# Substitutions in a minibinder against a Quercus B-like cyclin

The target was a B-like cyclin from Quercus.

Target sequence: MIYTAIDNFYLTDEHLKNSSSRKDSIDEDTETTLRIYGCDLIQESGILLKLPEAVATGQVLFHRFYCKKSFDRFNVKKFAASCLWLASKLEKSPRKARQVLIVFHRIECRMENLPIEHLEIGSQKYHDLKTDLNRTERHILKEMGFKYHNLKTDIY

Starting binder: DVEEFLERFLKKLEDDEITDQDEIKDMLAEIIMAIFDEQEDDDDDDDDDDEEKILIKLLRLLFRFWVNGPSPDGIDKLKEIIRELLEYYKKKRR

Modelled complex:
């Protein structure tokens, strides 16, 4: 069961049937699992960032992005983070990249049952995560545009 | 260069030179990405950042265009927001 608010940019059966992931041979059960996982990441992160109103918006961005893009080629964790970051801006409660990255790092540690580790802002790991956040945000923005997006984005 | 792009985009919208809805979305997304690239290293927590408030208006409009397509009302709002952003940049340059 895919949970989406009916008045918040619902997905049609046609959109799900023709998703890019299905064309990449990711079956329906796997796609559904990844969609639930991504939505759970957005929800948990939104709670920790005190952005309850951005959760629904971020989940809409997430679902619409993956109607056009494949889970095989676009990492669910990275795009969940960027979806929430953009959603905070859309809901007029923007968070800084630093805040988003610290929260998602904490959630990753929690999900793996590892000790919660502080993400050092000057570290190479922080720099890499920030680069990923910016890169994935650009992919979402490009999908909102159109001209530079098709099934072969990595080629162009 | 963002200011020059904004002036050119506004002129094209005012002259009705852009009728392709994908071109409008592409140019709007390009502006938003350029401004995002400029601001991310640093802002402190300032609720009064006029640029960020205007950027959020642009982002919300791009999202609306993405979901529903551009409408004449949406394009009128886009022109208004671009004029607001140009005013901001003029004040910042002095």

All structures and binding effects described here were computed, not measured.

## Round 1: L to F at position 59

The binder's L59, on helix 3, packed against target L86, K89 and L90. The substitution was expected to hurt binding badly, so the starting design remained the running best. The variant could not be placed reliably on the target; perhaps a rigid aromatic ring did not fit there.

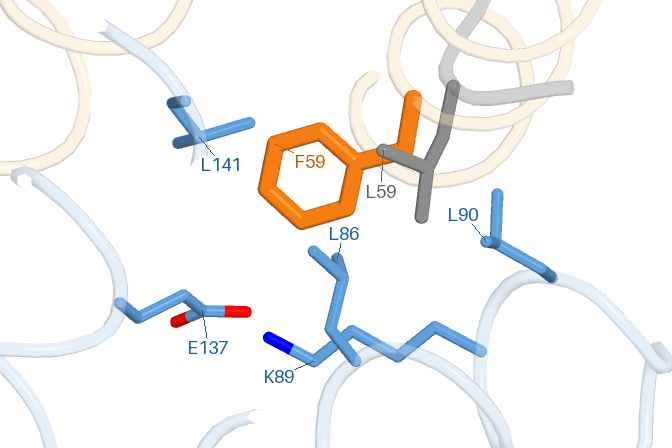
L to F at position 59 near target L86, K89 and L90, with the old side chain gray, the new one orange and target residues blue. Each close-up shows one of several predicted models, with close polar atoms joined by dashes; a bond that most other predictions lack is treated as absent in the text.

## Round 2: F to V at position 36

On binder helix 2, F36 lay against target L86, K89, E137 and L141. Little change was expected, and valine was not kept. It only grazed target E137 and R138, and binder M33 and L59 lost contact with target R138 and L90, respectively. The ring apparently contributed less than its contacts suggested.

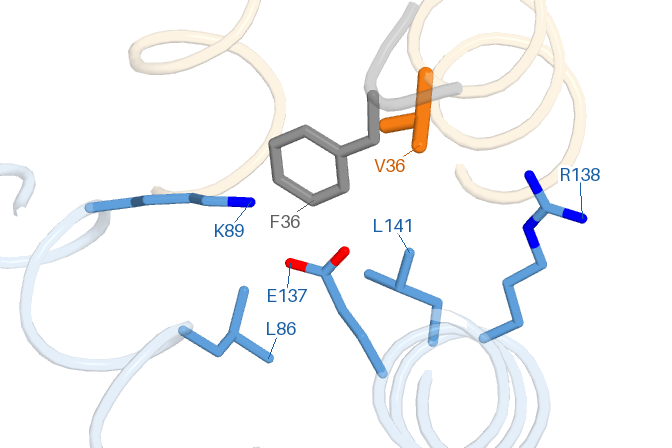
F to V at position 36, near target E137, R138 and L141.

## Round 3: L to M at position 59

Binder L59 still rested on target L86, K89 and L90. Methionine was expected to help, and this design became the running best.

The binder shifted, with M59 now against target L141. Binder A29 and E30 reached target F146, while F36 traded its packing on K89 and E137 for a backbone hydrogen bond to R138. Binder I32 left target L141. Flexible, unbranched methionine may have settled where leucine and phenylalanine could not.

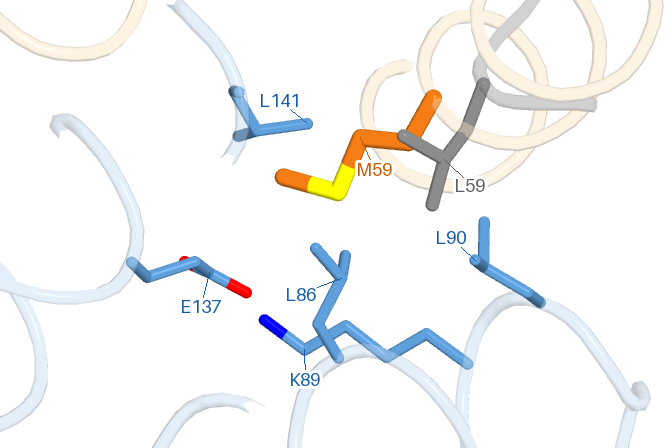
L to M at position 59, near target L86, L90 and L141.

## Round 4: F to M at position 5, I to L at position 56

Binder F5, on helix 1, had no lasting target contact; I56, on helix 3, touched target K89. The pair was expected to hurt and was dropped. L56 still met K89 and M5 stayed off the target, so the contacts did not explain the loss.

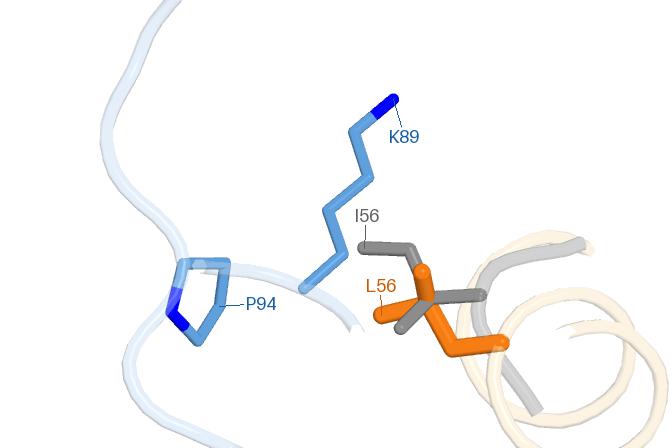
I to L at position 56, near target K89 and P94.

## Round 5: D to E at position 22, A to T at position 29, E to V at position 30

On binder helix 2, D22 made no persistent contact, A29 touched target G145 and F146, and E30 touched F146. Together the substitutions were expected to help, and all were carried forward.

E22 reached target K147, while T29 and V30 kept their predecessors' partners. Binder L62 gained target G145, although F36 lost its hydrogen bond and F63 left target L61. Valine plausibly suited the aromatic F146 better than charged glutamate had, but no substitution was tested alone.

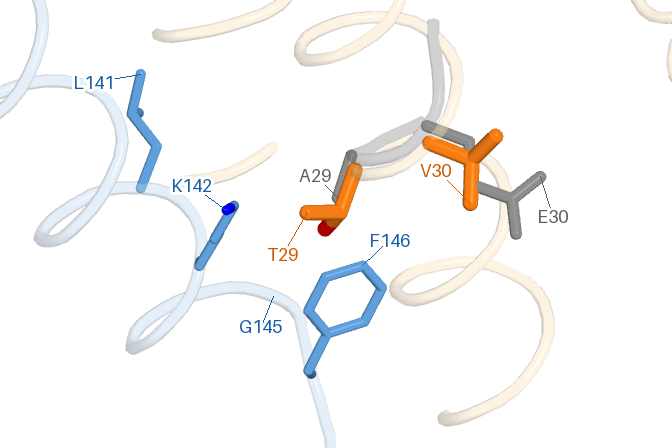
A to T at position 29 and E to V at position 30, near target G145 and F146.

## Round 6: D to G at position 26, T to I at position 29, D to E at position 37

Binder D26 touched target F146, T29 covered G145 and F146, and D37 formed a salt bridge with R138. This combination was expected to hurt, leaving the running best unchanged.

G26 and I29 only skimmed the target, and E37 lost the bridge despite keeping its charge. Binder E52 also lost its bridge to target K89, and V30 left F146. Weaker electrostatic pairing and looser packing may both have contributed.

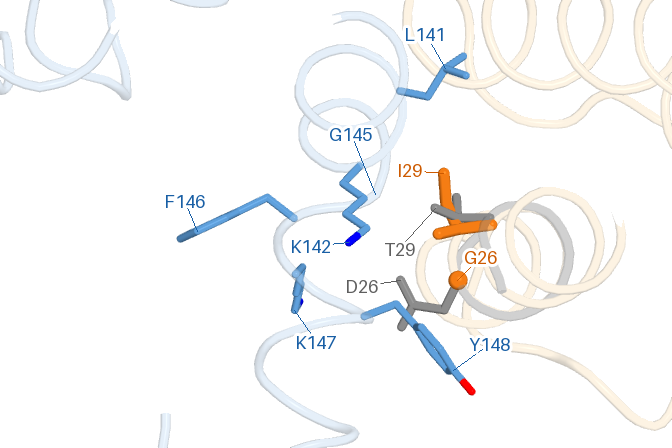
D to G at position 26 and T to I at position 29, near target G145, F146 and Y148.

## Round 7: E to R at position 22, T to L at position 29, M to Q at position 33

Binder E22 met target K147, T29 met G145 and F146, and M33 spanned R138, L141 and K142. The set was expected to hurt and was discarded.

R22 moved to target F146, L29 turned to L141, K142 and Y148, and Q33 retained only K142. Binder D26 gained hydrogen bonds to the target backbone, but V30 left F146. Those bonds may not have repaid the lost hydrophobic packing.

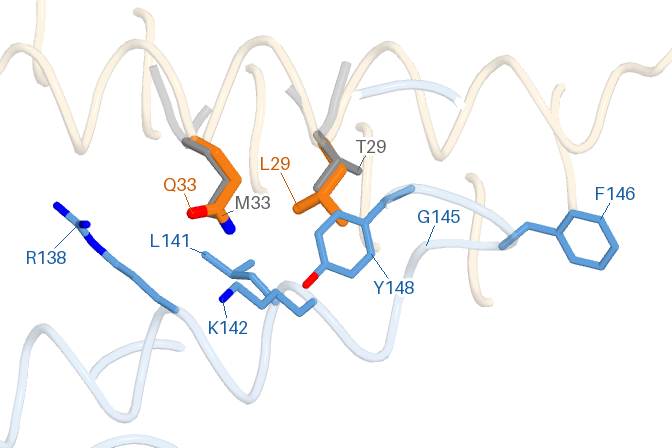
T to L at position 29 and M to Q at position 33, near target L141, K142 and F146.

## Round 8: F to T at position 36, F to V at position 63

Binder F36 touched target L141, and F63, on helix 3, lay against T57, L90 and M144. Removing both rings was expected to hurt severely, and neither substitution was kept.

T36 scarcely reached the target, V63 lost target T57, and binder E52 lost its salt bridge. Since valine had been tolerated at position 36, suspicion fell on position 63, though threonine's polarity could also have mattered.

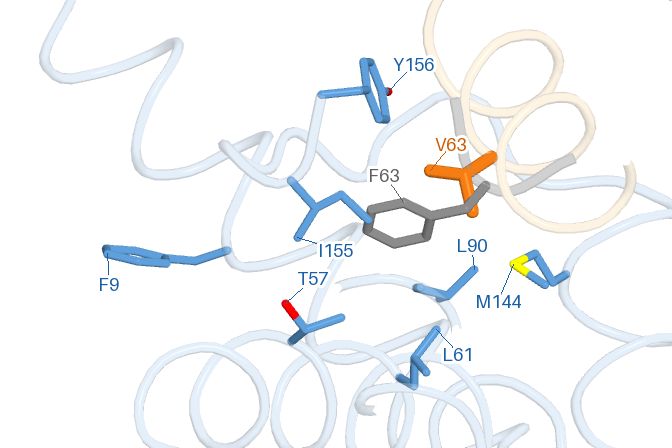
F to V at position 63, near target T57, L90 and M144.

## Round 9: R to H at position 60

Binder R60, on helix 3, hydrogen-bonded to the backbone of target K89 and packed along L90 and K92. Histidine was expected to hurt and was set aside. It bonded to L90's backbone instead, the packing disappeared, and binder E52 lost its bridge to K89. Arginine's length probably allowed bonding and packing at once.

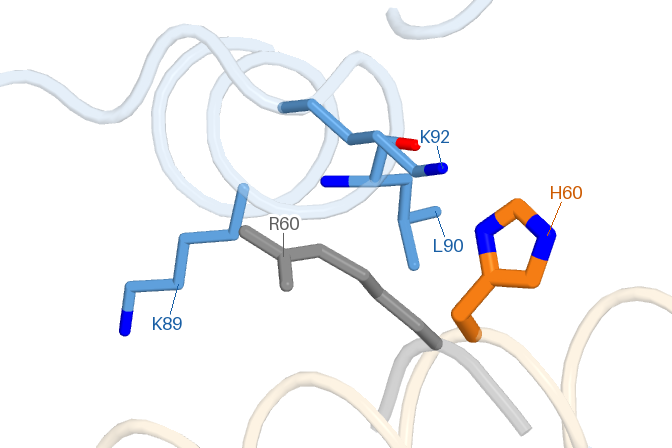
R to H at position 60, near target K89, L90 and K92.

## Round 10: T to M at position 29, M to N at position 59, W to H at position 66

Binder T29 touched target G145 and F146, M59 touched L141, and W66, on helix 3, lay against F9, L61, R64 and M144. These substitutions were expected to hurt greatly, and the running best stood. No dependable binding arrangement emerged, plausibly because more polar side chains had replaced hydrophobic ones at positions 59 and 66.

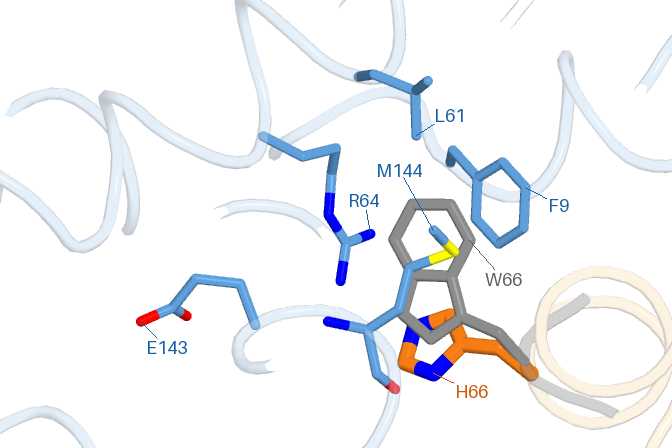
W to H at position 66, overlaid on the earlier design's pose, near target F9, L61, R64 and M144.

## Round 11: V to I at position 2, F to M at position 5

Neither V2 nor F5, both on binder helix 1, held a target contact. The pair was expected to help and entered the running best. The new residues also stayed off the target, leaving the gain unexplained by contacts. Methionine's presence here hinted that leucine at position 56 had been the liability in round 4, although the backgrounds differed.

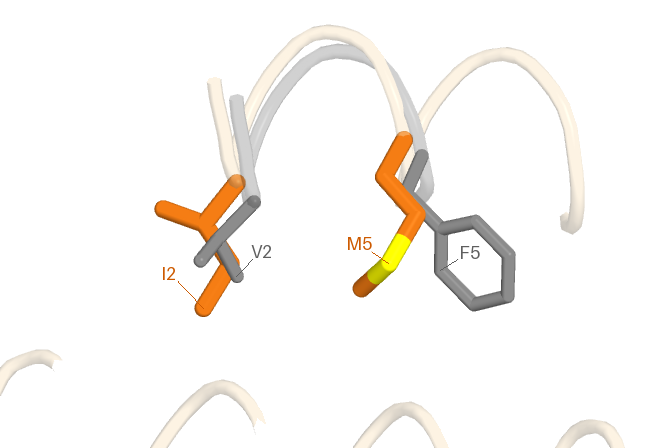
V to I at position 2 and F to M at position 5, with no target residue close enough to draw.

## Round 12: D to G at position 26, M to R at position 27

Binder D26 rested on target F146; neighbouring M27 had no regular partner. The pair was expected neither to help nor to hurt and was not adopted. G26 brushed target G145 and F146, and R27 found no partner, suggesting that the aspartate's packing was dispensable.

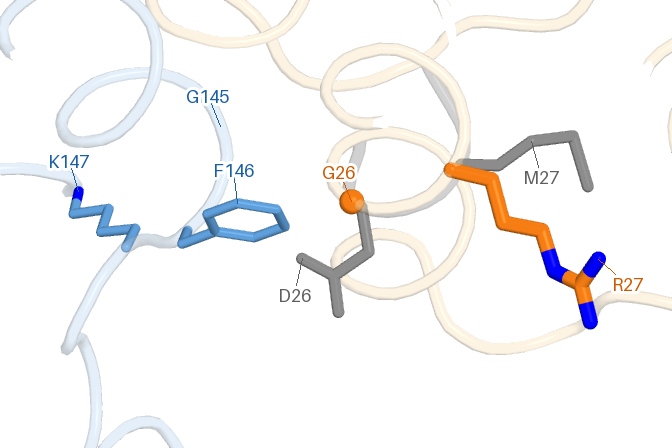
D to G at position 26 and M to R at position 27, with target G145, F146 and K147.

## Round 13: F to Y at position 36, M to S at position 59

Binder F36 packed on target R138 and L141, again with a backbone hydrogen bond to R138, and M59 touched L141. The substitutions were expected to hurt heavily and were rejected.

Y36 kept the packing but hydrogen-bonded to target E137 instead. S59 only grazed target L86, L90 and L141. Small, polar serine probably left this hydrophobic patch underfilled, though tyrosine's share was not isolated.

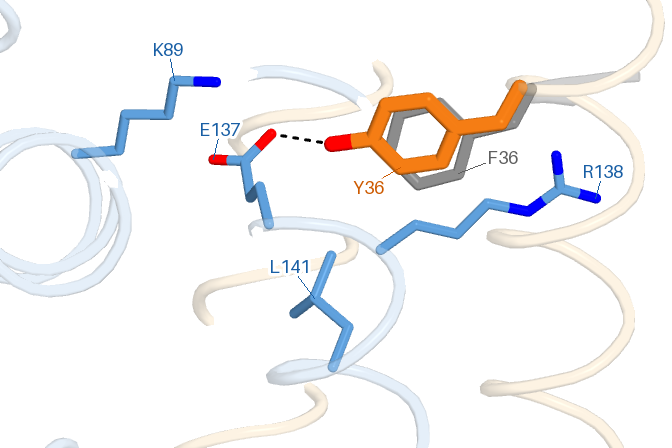
F to Y at position 36, near target E137, R138 and L141.

## Round 14: M to R at position 27, D to E at position 43

Binder M27 lacked a stable contact, and D43, in a loop, brushed target K130. No real difference was expected, so the running best stayed. Neither replacement engaged the target, consistent with both positions being peripheral.

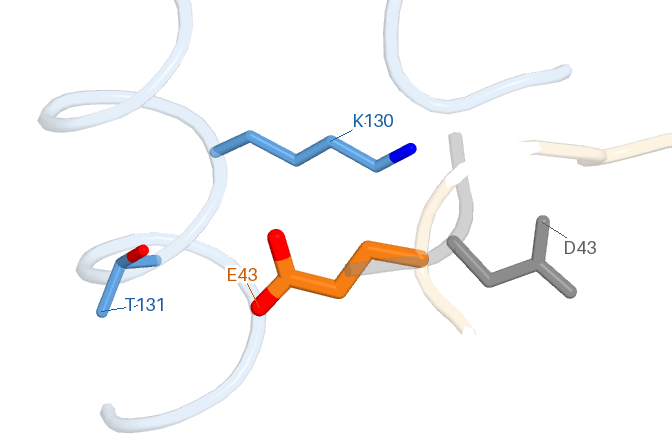
D to E at position 43, near target K130 and T131.

## Round 15: M to R at position 27

Binder M27, without a lasting target partner, was now substituted alone. The effect was again expected to be neutral, and methionine stayed. R27 made no steady contact either, suggesting that its companion substitutions in rounds 12 and 14 were also roughly neutral.

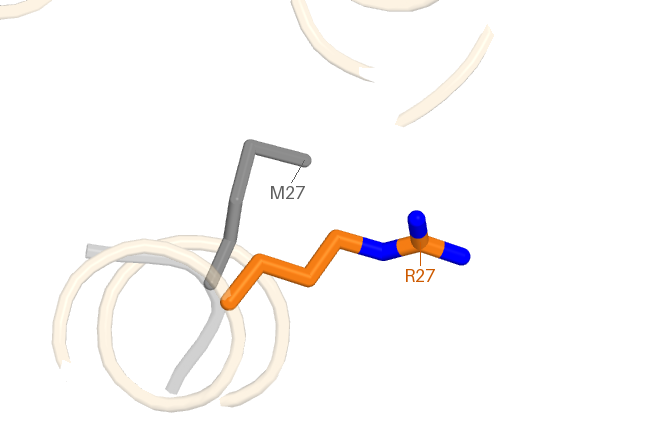
M to R at position 27, with no target residue close enough to draw.

## Round 16: E to R at position 4, F to L at position 36, D to L at position 46

Binder E4 was off the interface, F36 engaged target R138 and L141, and loop residue D46 skimmed K96 and R98. Binding was expected to stay much the same, and nothing was carried forward.

L36 kept the R138 contacts but lost L141, while R4 and L46 had no steady partners. Binder I56 gained target P94, and R60 came near the like-charged K92. Position 36 again seemed to tolerate a smaller hydrophobic residue.

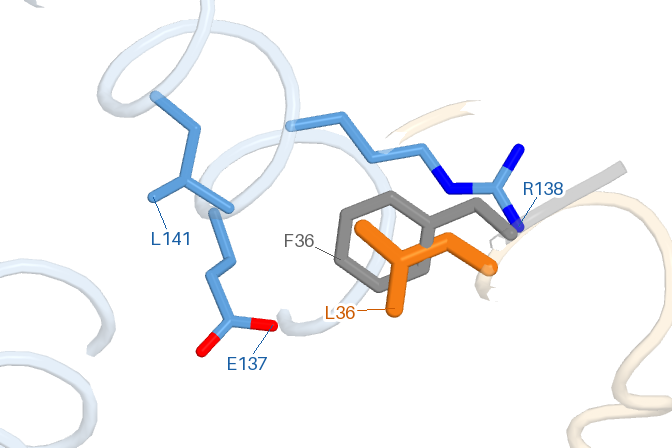
F to L at position 36, near target E137, R138 and L141.

## Round 17: M to L at position 33, D to V at position 43, L to P at position 62

Binder M33 lay across target R138, L141 and K142, D43 grazed K130, and L62 covered M144 and G145. The combination was expected to hurt sharply and was abandoned. The complex could not be modelled with confidence. Proline, which lacks a backbone amide hydrogen, may have disrupted helix 3, though the other substitutions could have contributed.

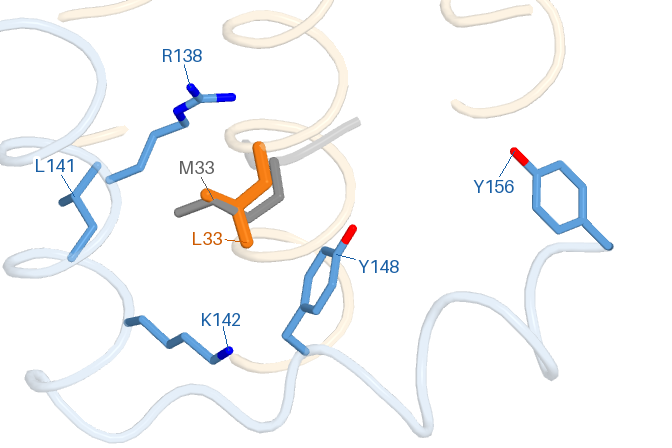
M to L at position 33, near target R138, L141 and K142.

## Round 18: M to F at position 33, D to E at position 42

Binder M33 packed against target R138, L141 and K142; loop residue D42 had no consistent partner. The pair was expected to hurt and was not retained.

F33 kept the same partners and E42 found none, but the binder shifted. Its T29 and V30 left target F146, T29 also left G145, and R60 approached the positive K92. The bulkier ring may have levered helix 2 away.

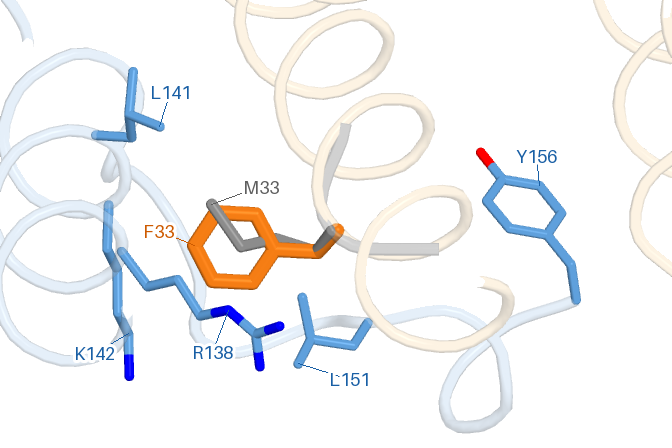
M to F at position 33, near target R138, L141 and K142.

## The final design and what the target favors

The overall best came from round 11 and combined the substitutions of rounds 3, 5 and 11. It was predicted to bind far better than the starting design, with a confidently modelled interface.

Final binder: DIEEMLERFLKKLEDDEITDQEEIKDMLTVIIMAIFDEQEDDDDDDDDDDEEKILIKLMRLLFRFWVNGPSPDGIDKLKEIIRELLEYYKKKRR

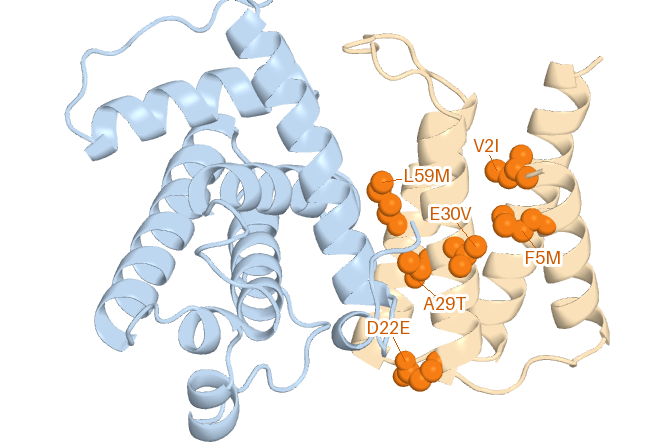
The final complex, with the target pale blue, the binder pale orange and side chains that differ from the start as orange spheres.

The predictions favored hydrophobic packing from binder helices 2 and 3 around target L90, L141, M144 and F146. The clearest preference was flexible methionine at binder position 59, against target L141. The best design also retained M33 beside L141, L62 on M144 and G145, and large aromatics at positions 63 and 66, spanning target I6, T57, L61, L90 and M144. Compact T29 and V30 covered target F146, although their benefit was seen only alongside E22.

Around this core, the favored design paired binder D37 with target R138 and binder E52 with target K89, while the long R60 reached K89's backbone. Position 36 tolerated smaller hydrophobic residues, and positions 26, 27 and 43 appeared permissive.

The predictions argued directly against phenylalanine at position 59 and histidine at position 60. From combined substitutions, and so less certainly, they disfavored polar residues at 59, smaller side chains at 63 or 66, larger ones at 29, replacing M33, I56 or D37, and proline within helix 3.